# Reading side-chain substitutions in a minibinder against a protein adenylyltransferase

The target is a protein adenylyltransferase, or possibly one domain of it. The binder is a helical minibinder of 87 residues.

Target sequence: MKKQQIKTGWPKGNIVITKEEILKTLAKDKPELQKQFKVSKIALFGSYARGDQQAGSDVDILVEVDPSIGLDFVTLAERIERLLGVSVDLVSSRAVKPRAMKFIQPELIYV

Starting binder sequence: NEESEEFKKEMKKMARQALEILDKLLDDPGISRRNRIRIIVLISNLYNVLDAIEKDDEDDDDDTAQRKEITKLLEDIYRRLKRIMAQ

The target's site includes strand residues Asp60 and Asp89 to Ser92, flanked by helical patches around Leu71, Phe73 and Val74 and around Arg99, Ala100 and Phe103. The binder meets it mainly with helix 2, supported by helices 1 and 3.

All structures and changes in binding here come from computation, not experiment. Each mutant is compared with the parent sequence, meaning the best design up to that point.

## Asn48 to Asp and Arg80 to Met

Q: How does the binder fare with Asn48 to Asp in helix 2 and Arg80 to Met in helix 3?

A: It underperforms badly in silico. In the parent sequence, Asn48 rests against target Phe73 and Arg80 forms a salt bridge with target Asp89, but the mutant cannot be placed reliably on the target. A charge beside an aromatic ring and a lost ion pair could each be costly, and this mutant cannot separate them.

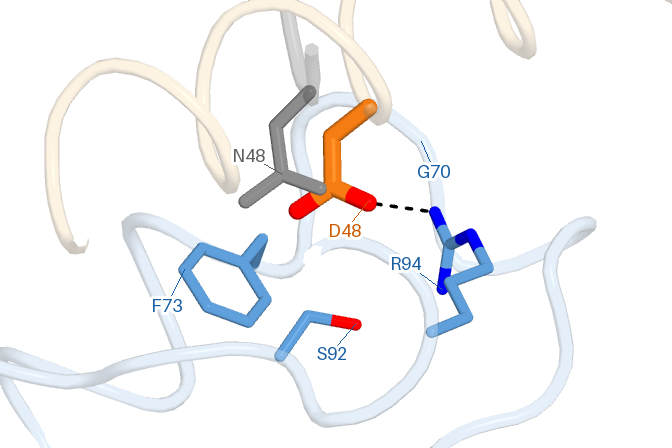
Asn48 to Asp near target Gly70, Phe73, Ser92 and Arg94, with the old side chain gray, the new one orange and target residues blue. Dashes in these pictures mark polar contacts in a single prediction; the text counts only contacts that most of the models share.

## Arg33 to Ile and Lys55 to Tyr

Q: What follows from Arg33 to Ile and Lys55 to Tyr, both in helix 2?

A: Predicted affinity is about the same, so the parent sequence stays. Arg33 lies against target Arg50 despite their like charges, whereas isoleucine only grazes it. Tyr55 trades lysine's hydrogen bond to the backbone of target Ser68 for packing on Pro67 and Ser68. The effects may be small, or they may cancel.

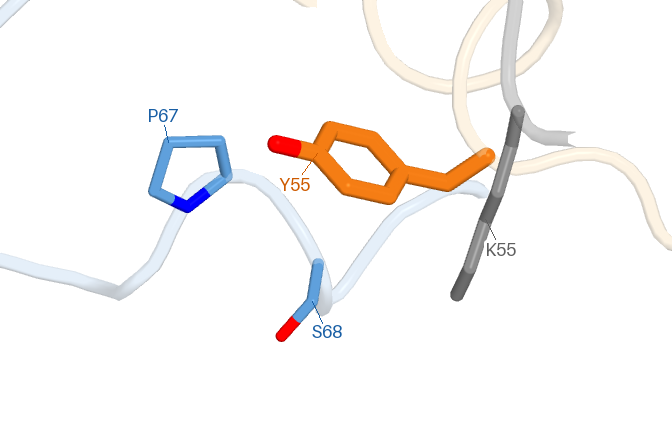
Lys55 to Tyr beside target Pro67 and Ser68.

## Ile40 to Asn

Q: What does Ile40 to Asn, in helix 2, do?

A: Predicted affinity is far lower. Ile40 nestles against target Ala100 and Phe103, and with asparagine no dependable complex emerges. A polar amide probably suits this nonpolar patch poorly, since it gives up water without finding hydrogen-bond partners.

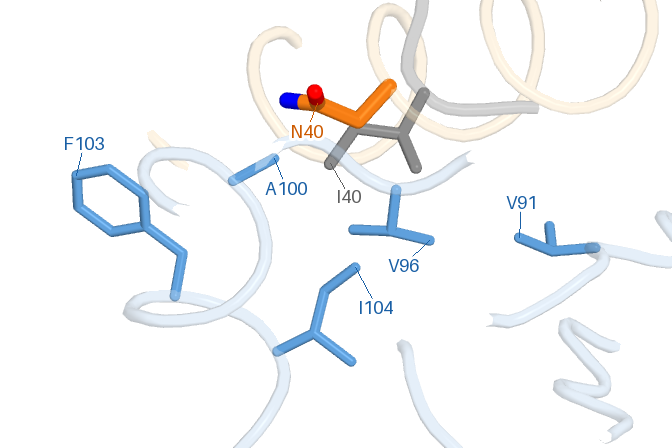
Ile40 to Asn among target Val91, Val96, Ala100, Phe103 and Ile104.

## Glu69 to Ile

Q: How does Glu69 to Ile, in helix 3, compare?

A: This mutant outperforms the parent sequence in silico and replaces it. Both side chains lie against target Leu71, so the partner is unchanged. The likely gain is chemical: a leucine is better covered by hydrocarbon than by a side chain carrying a water-seeking carboxylate.

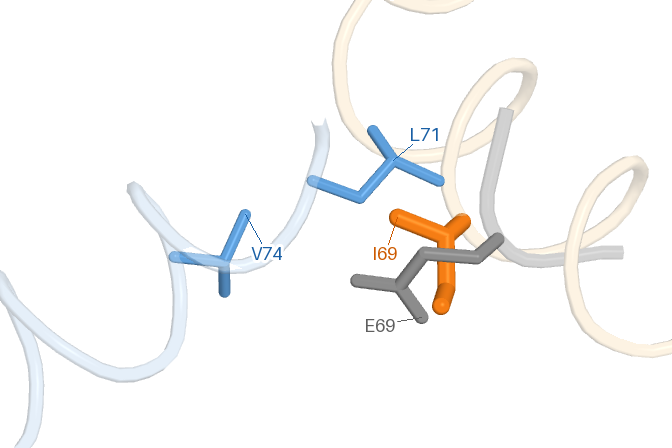
Glu69 to Ile next to target Leu71 and Val74.

## Leu26 to Phe and Arg34 to Tyr

Q: What happens with Leu26 to Phe in helix 1 and Arg34 to Tyr in helix 2?

A: Predicted affinity is much higher, and both substitutions are carried forward. Leu26 touches only target Phe103, while the broader Phe26 also reaches Arg99 and Ala100. Arg34 has a salt bridge and a backbone hydrogen bond with target Asp52 but sits near the like-charged Arg50. Tyr34 makes no lasting contact.

Elsewhere, binder Asp23 gains a salt bridge with target Lys97 as binder Tyr47 leaves that lysine. Binder Arg33 settles on target Phe103, and binder Ile40 swaps Phe103 for Val91. Wider packing and relieved repulsion are both plausible causes, but neither substitution is tested alone.

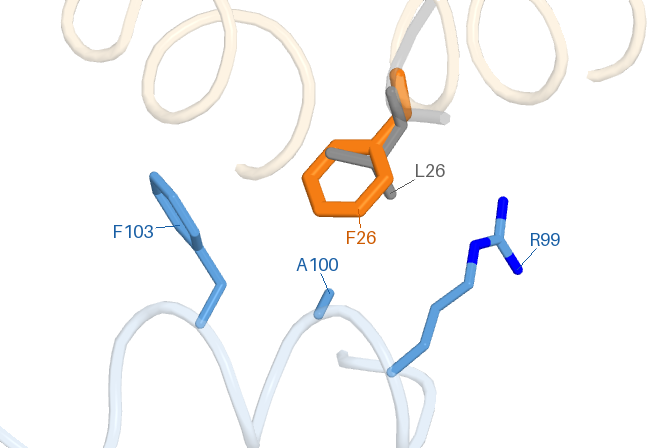
Leu26 to Phe by target Arg99, Ala100 and Phe103.

## Arg80 to Gln

Q: What is the effect of Arg80 to Gln, in helix 3?

A: The mutant underperforms in silico. Arginine pairs with target Asp89, whereas the shorter, neutral glutamine holds no steady contact with the target. Losing that salt bridge is the likely cost.

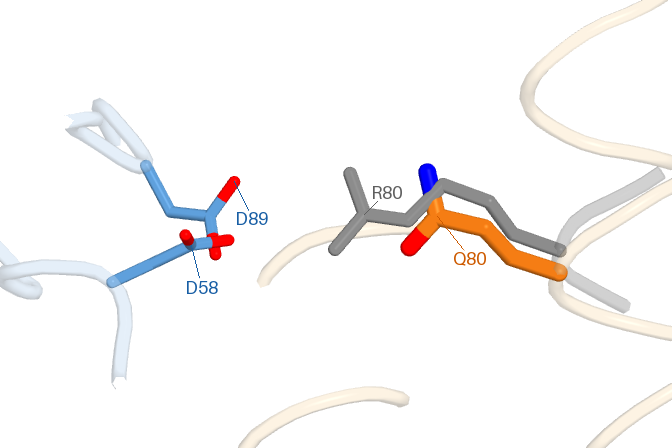
Arg80 to Gln near target Asp58 and Asp89.

## Asn45 to Gln

Q: Does Asn45 to Gln, in helix 2, make a difference?

A: Predicted affinity hardly moves, and the substitution is not kept. Asparagine brushes target Phe73 and Leu90, and glutamine brushes Asp89 instead. Binder Arg80 gains a salt bridge with target Asp58, while binder Ile40 loses target Val91. Neither amide appears to contribute much.

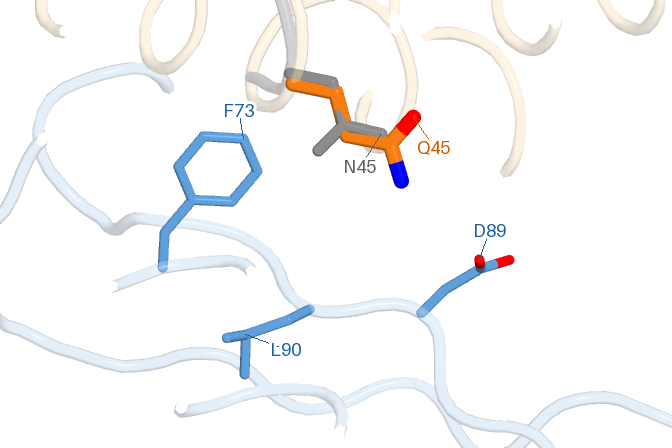
Asn45 to Gln near target Phe73, Asp89 and Leu90.

## Ile40 to Met

Q: How does the binder respond to Ile40 to Met?

A: Its predicted affinity is lower. Isoleucine sits on target Val91 and Ala100, while methionine keeps Ala100, leaves Val91 and reaches Val96 and Ile104. Taken with the asparagine mutant, this suggests that nonpolar character matters and that shape does too: a compact, branched side chain may fit better than a long, flexible one.

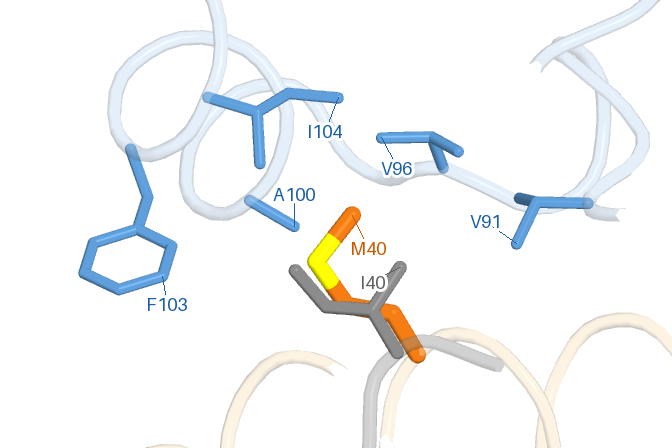
Ile40 to Met among target Val91, Val96, Ala100, Phe103 and Ile104.

## Arg38 to Asp and Ala52 to Leu

Q: What comes of Arg38 to Asp with Ala52 to Leu, both in helix 2?

A: The pair underperforms by a wide margin in silico. Arg38 forms salt bridges with target Asp60 and Asp89, whereas Asp38 loses both and puts a negative charge near Asp89. Leu52 adds target Gly70 to alanine's contact with Leu71.

Binder Ile37 gains target Phe103, but binder Ile40, Gln66 and Leu73 lose target Val91, Leu71 and Val74, respectively. Charge reversal is the natural suspect, although the two substitutions are not separated here.

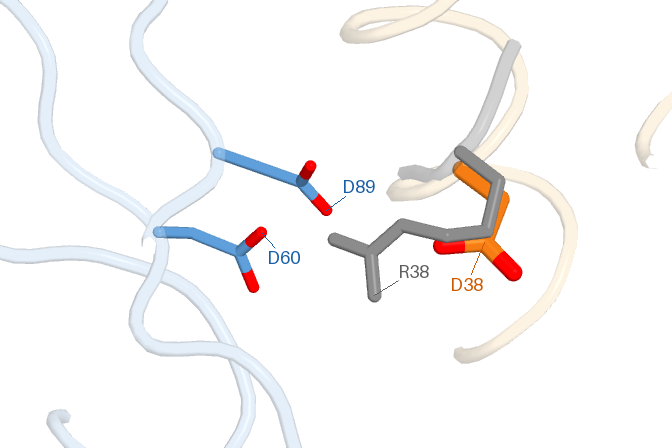
Arg38 to Asp facing target Asp60 and Asp89.

## Lys55 to Arg

Q: Where does Lys55 to Arg leave the design?

A: It is level with the parent sequence in silico, so lysine stays. Arginine keeps the charge and leans on target Ser68, without lysine's hydrogen bond to that residue's backbone. The bond seems dispensable.

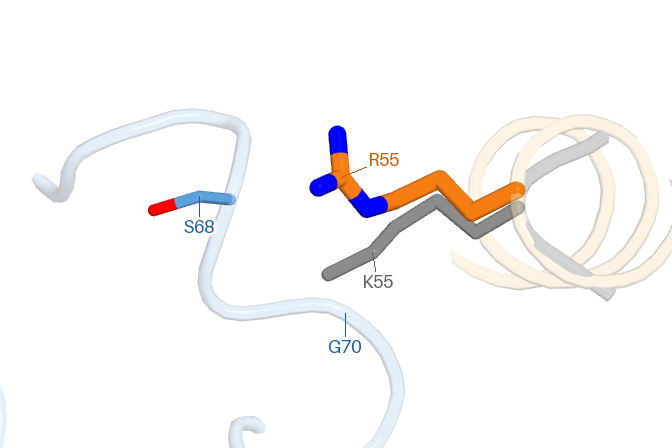
Lys55 to Arg beside target Ser68 and Gly70.

## Arg38 to Tyr

Q: What does Arg38 to Tyr do?

A: Predicted affinity is sharply lower. The salt bridges to target Asp60 and Asp89 vanish, and tyrosine only skims Asp58 and Asp89. Binder Ile37 again gains target Phe103. Since a neutral replacement alone is this costly, the acidic patch appears to need a positive partner, which fits the aspartate result too.

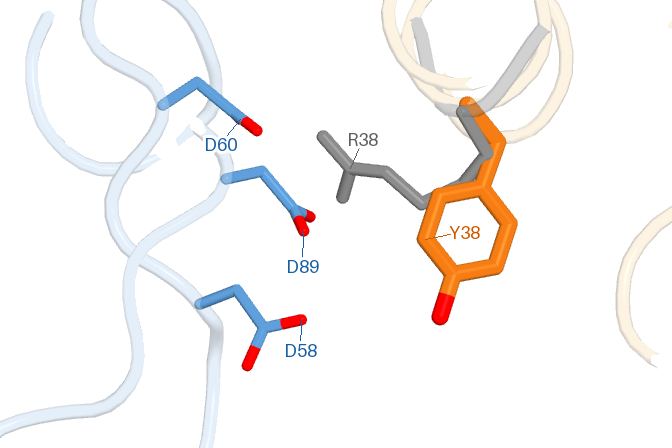
Arg38 to Tyr near target Asp58, Asp60 and Asp89.

## Asp23 to Trp

Q: How does Asp23 to Trp, in helix 1, turn out?

A: Predicted affinity is essentially unchanged, and aspartate is retained. The salt bridge with target Lys97 gives way to a ring lying against Lys97 and Arg99, whose long side chains offer nonpolar surface as well as charge.

Binder Ser44 gains packing and a backbone hydrogen bond at target Ala95, and binder Tyr47 regains Lys97. Meanwhile binder Ile40 and Ser44 lose target Val91, and binder Arg33 loses Phe103. These exchanges may roughly balance.

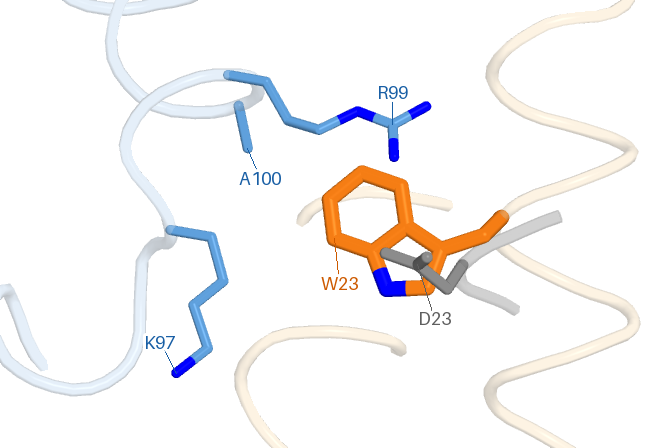
Asp23 to Trp by target Lys97, Arg99 and Ala100.

## Arg80 to Lys

Q: What is the result of Arg80 to Lys?

A: The mutant underperforms the parent sequence in silico. Lysine is also positive, yet it keeps neither the salt bridge to target Asp89 nor any other stable contact. Arginine's longer reach and broad guanidinium group probably matter along with its charge.

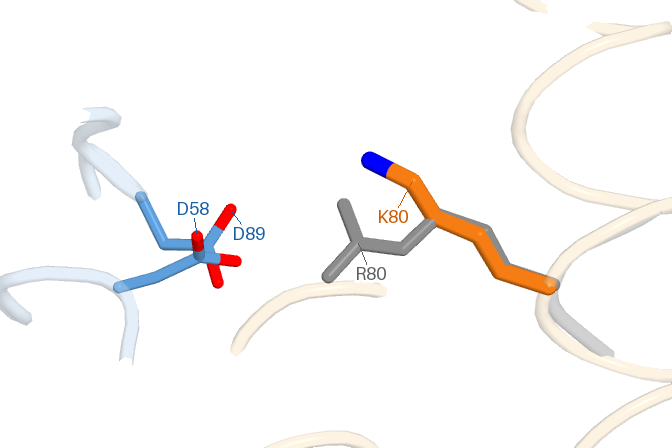
Arg80 to Lys near target Asp58 and Asp89.

## Arg80 to Asp

Q: How does Arg80 to Asp fare?

A: Predicted affinity is lower here as well. The short aspartate makes no sustained target contact, though binder Ile37 picks up target Phe103. Neutral, positive and negative replacements all cost the design, which points to their shared loss of the bridge to target Asp89.

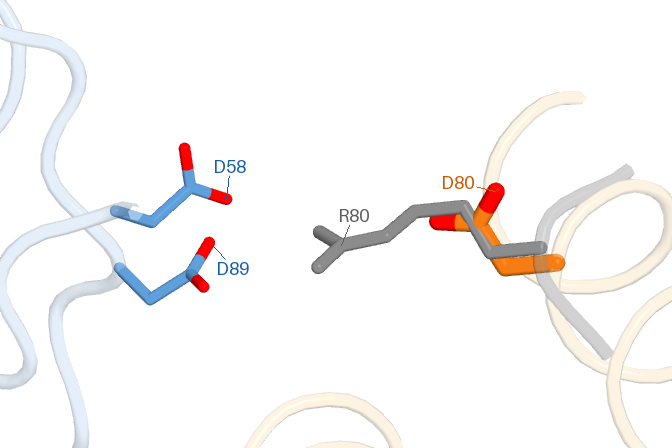
Arg80 to Asp near target Asp58 and Asp89.

## Lys55 to Gln

Q: What changes with Lys55 to Gln?

A: The mutant matches the parent sequence in silico and is not adopted. The hydrogen bond to the backbone of target Ser68 disappears, leaving glancing contacts with Pro67, Ser68 and Gly70. Neither that bond nor the positive charge seems necessary.

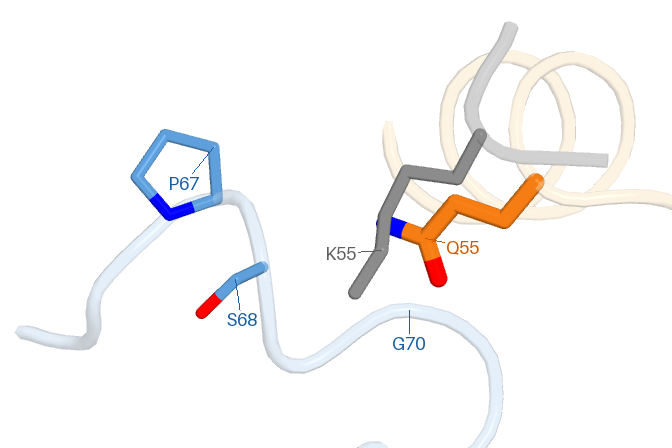
Lys55 to Gln beside target Pro67, Ser68 and Gly70.

## Asn48 to Thr

Q: What follows from Asn48 to Thr, in helix 2?

A: It outperforms in silico and becomes the parent sequence. Asparagine packs against target Phe73, while threonine only lightly touches Gly70, Leu71 and Phe73, so the contacts do not explain the gain. A less polar side chain may suit this nonpolar neighborhood, which would also fit the poor showing of the double mutant containing Asp48.

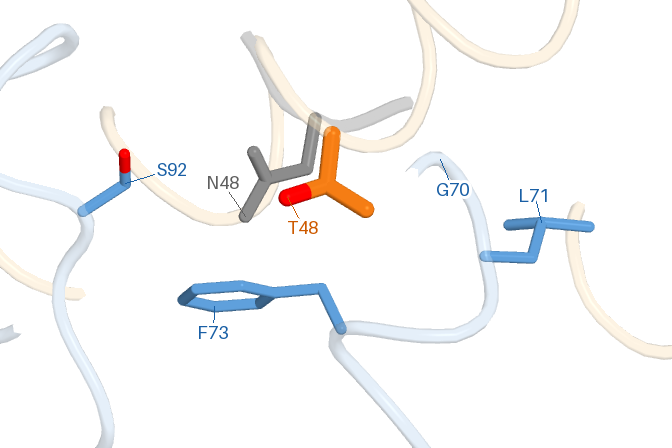
Asn48 to Thr near target Gly70, Leu71, Phe73 and Ser92.

## Ala52 to Trp

Q: How does Ala52 to Trp, in helix 2, compare?

A: Predicted affinity stays about where it is, and alanine remains. Alanine touches only target Leu71, while tryptophan covers Gly70, Leu71 and Phe73 and hydrogen-bonds to the Gly70 backbone.

Binder Ile37 and Ile40 gain target Phe103, and binder Val41 gains Phe45. However, binder Asp23, Phe26 and Arg33 lose target Lys97, Ala100 and Phe103, respectively. Local gains may be offset by these distant losses.

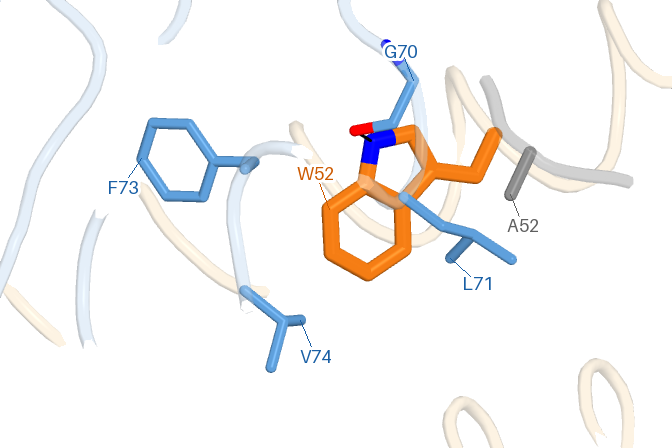
Ala52 to Trp by target Gly70, Leu71, Phe73 and Val74.

## The resulting design

The best design carries Leu26 to Phe, Arg34 to Tyr, Asn48 to Thr and Glu69 to Ile. It far outperforms the starting binder in silico, and its interface is modelled with confidence.

Final binder sequence: NEESEEFKKEMKKMARQALEILDKLFDDPGISRYNRIRIIVLISNLYTVLDAIEKDDEDDDDDTAQRKIITKLLEDIYRRLKRIMAQ

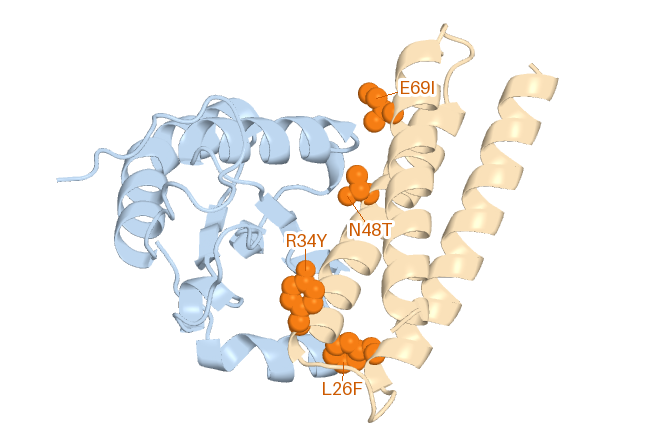
The final complex, with the target pale blue, the binder pale orange and side chains that differ from the start as orange spheres.

## What this target wants from a binder

The predictions favor arginine at binder position 38, facing target Asp60 and Asp89, and at position 80, also facing Asp89. They favor isoleucine at 40, on target Val91 and Ala100, in a helix where binder Val41 and Ser44 also meet the target's strand.

Around target Leu71 and Phe73, less polar side chains are preferred: isoleucine at binder position 69 and threonine at 48. Phenylalanine at 26, on target Arg99 and Ala100, and tyrosine at 34 are favored as a pair. Binder positions 23, 45 and 55, and position 52 with tryptophan, accept change without predicted gain.

The predictions argue against replacing Arg38 or Arg80, even with lysine at 80, and against a polar or long, flexible side chain at 40. Aspartate at 48 is suspect, though never tested alone. Extra bulk and extra contacts do not by themselves raise predicted affinity.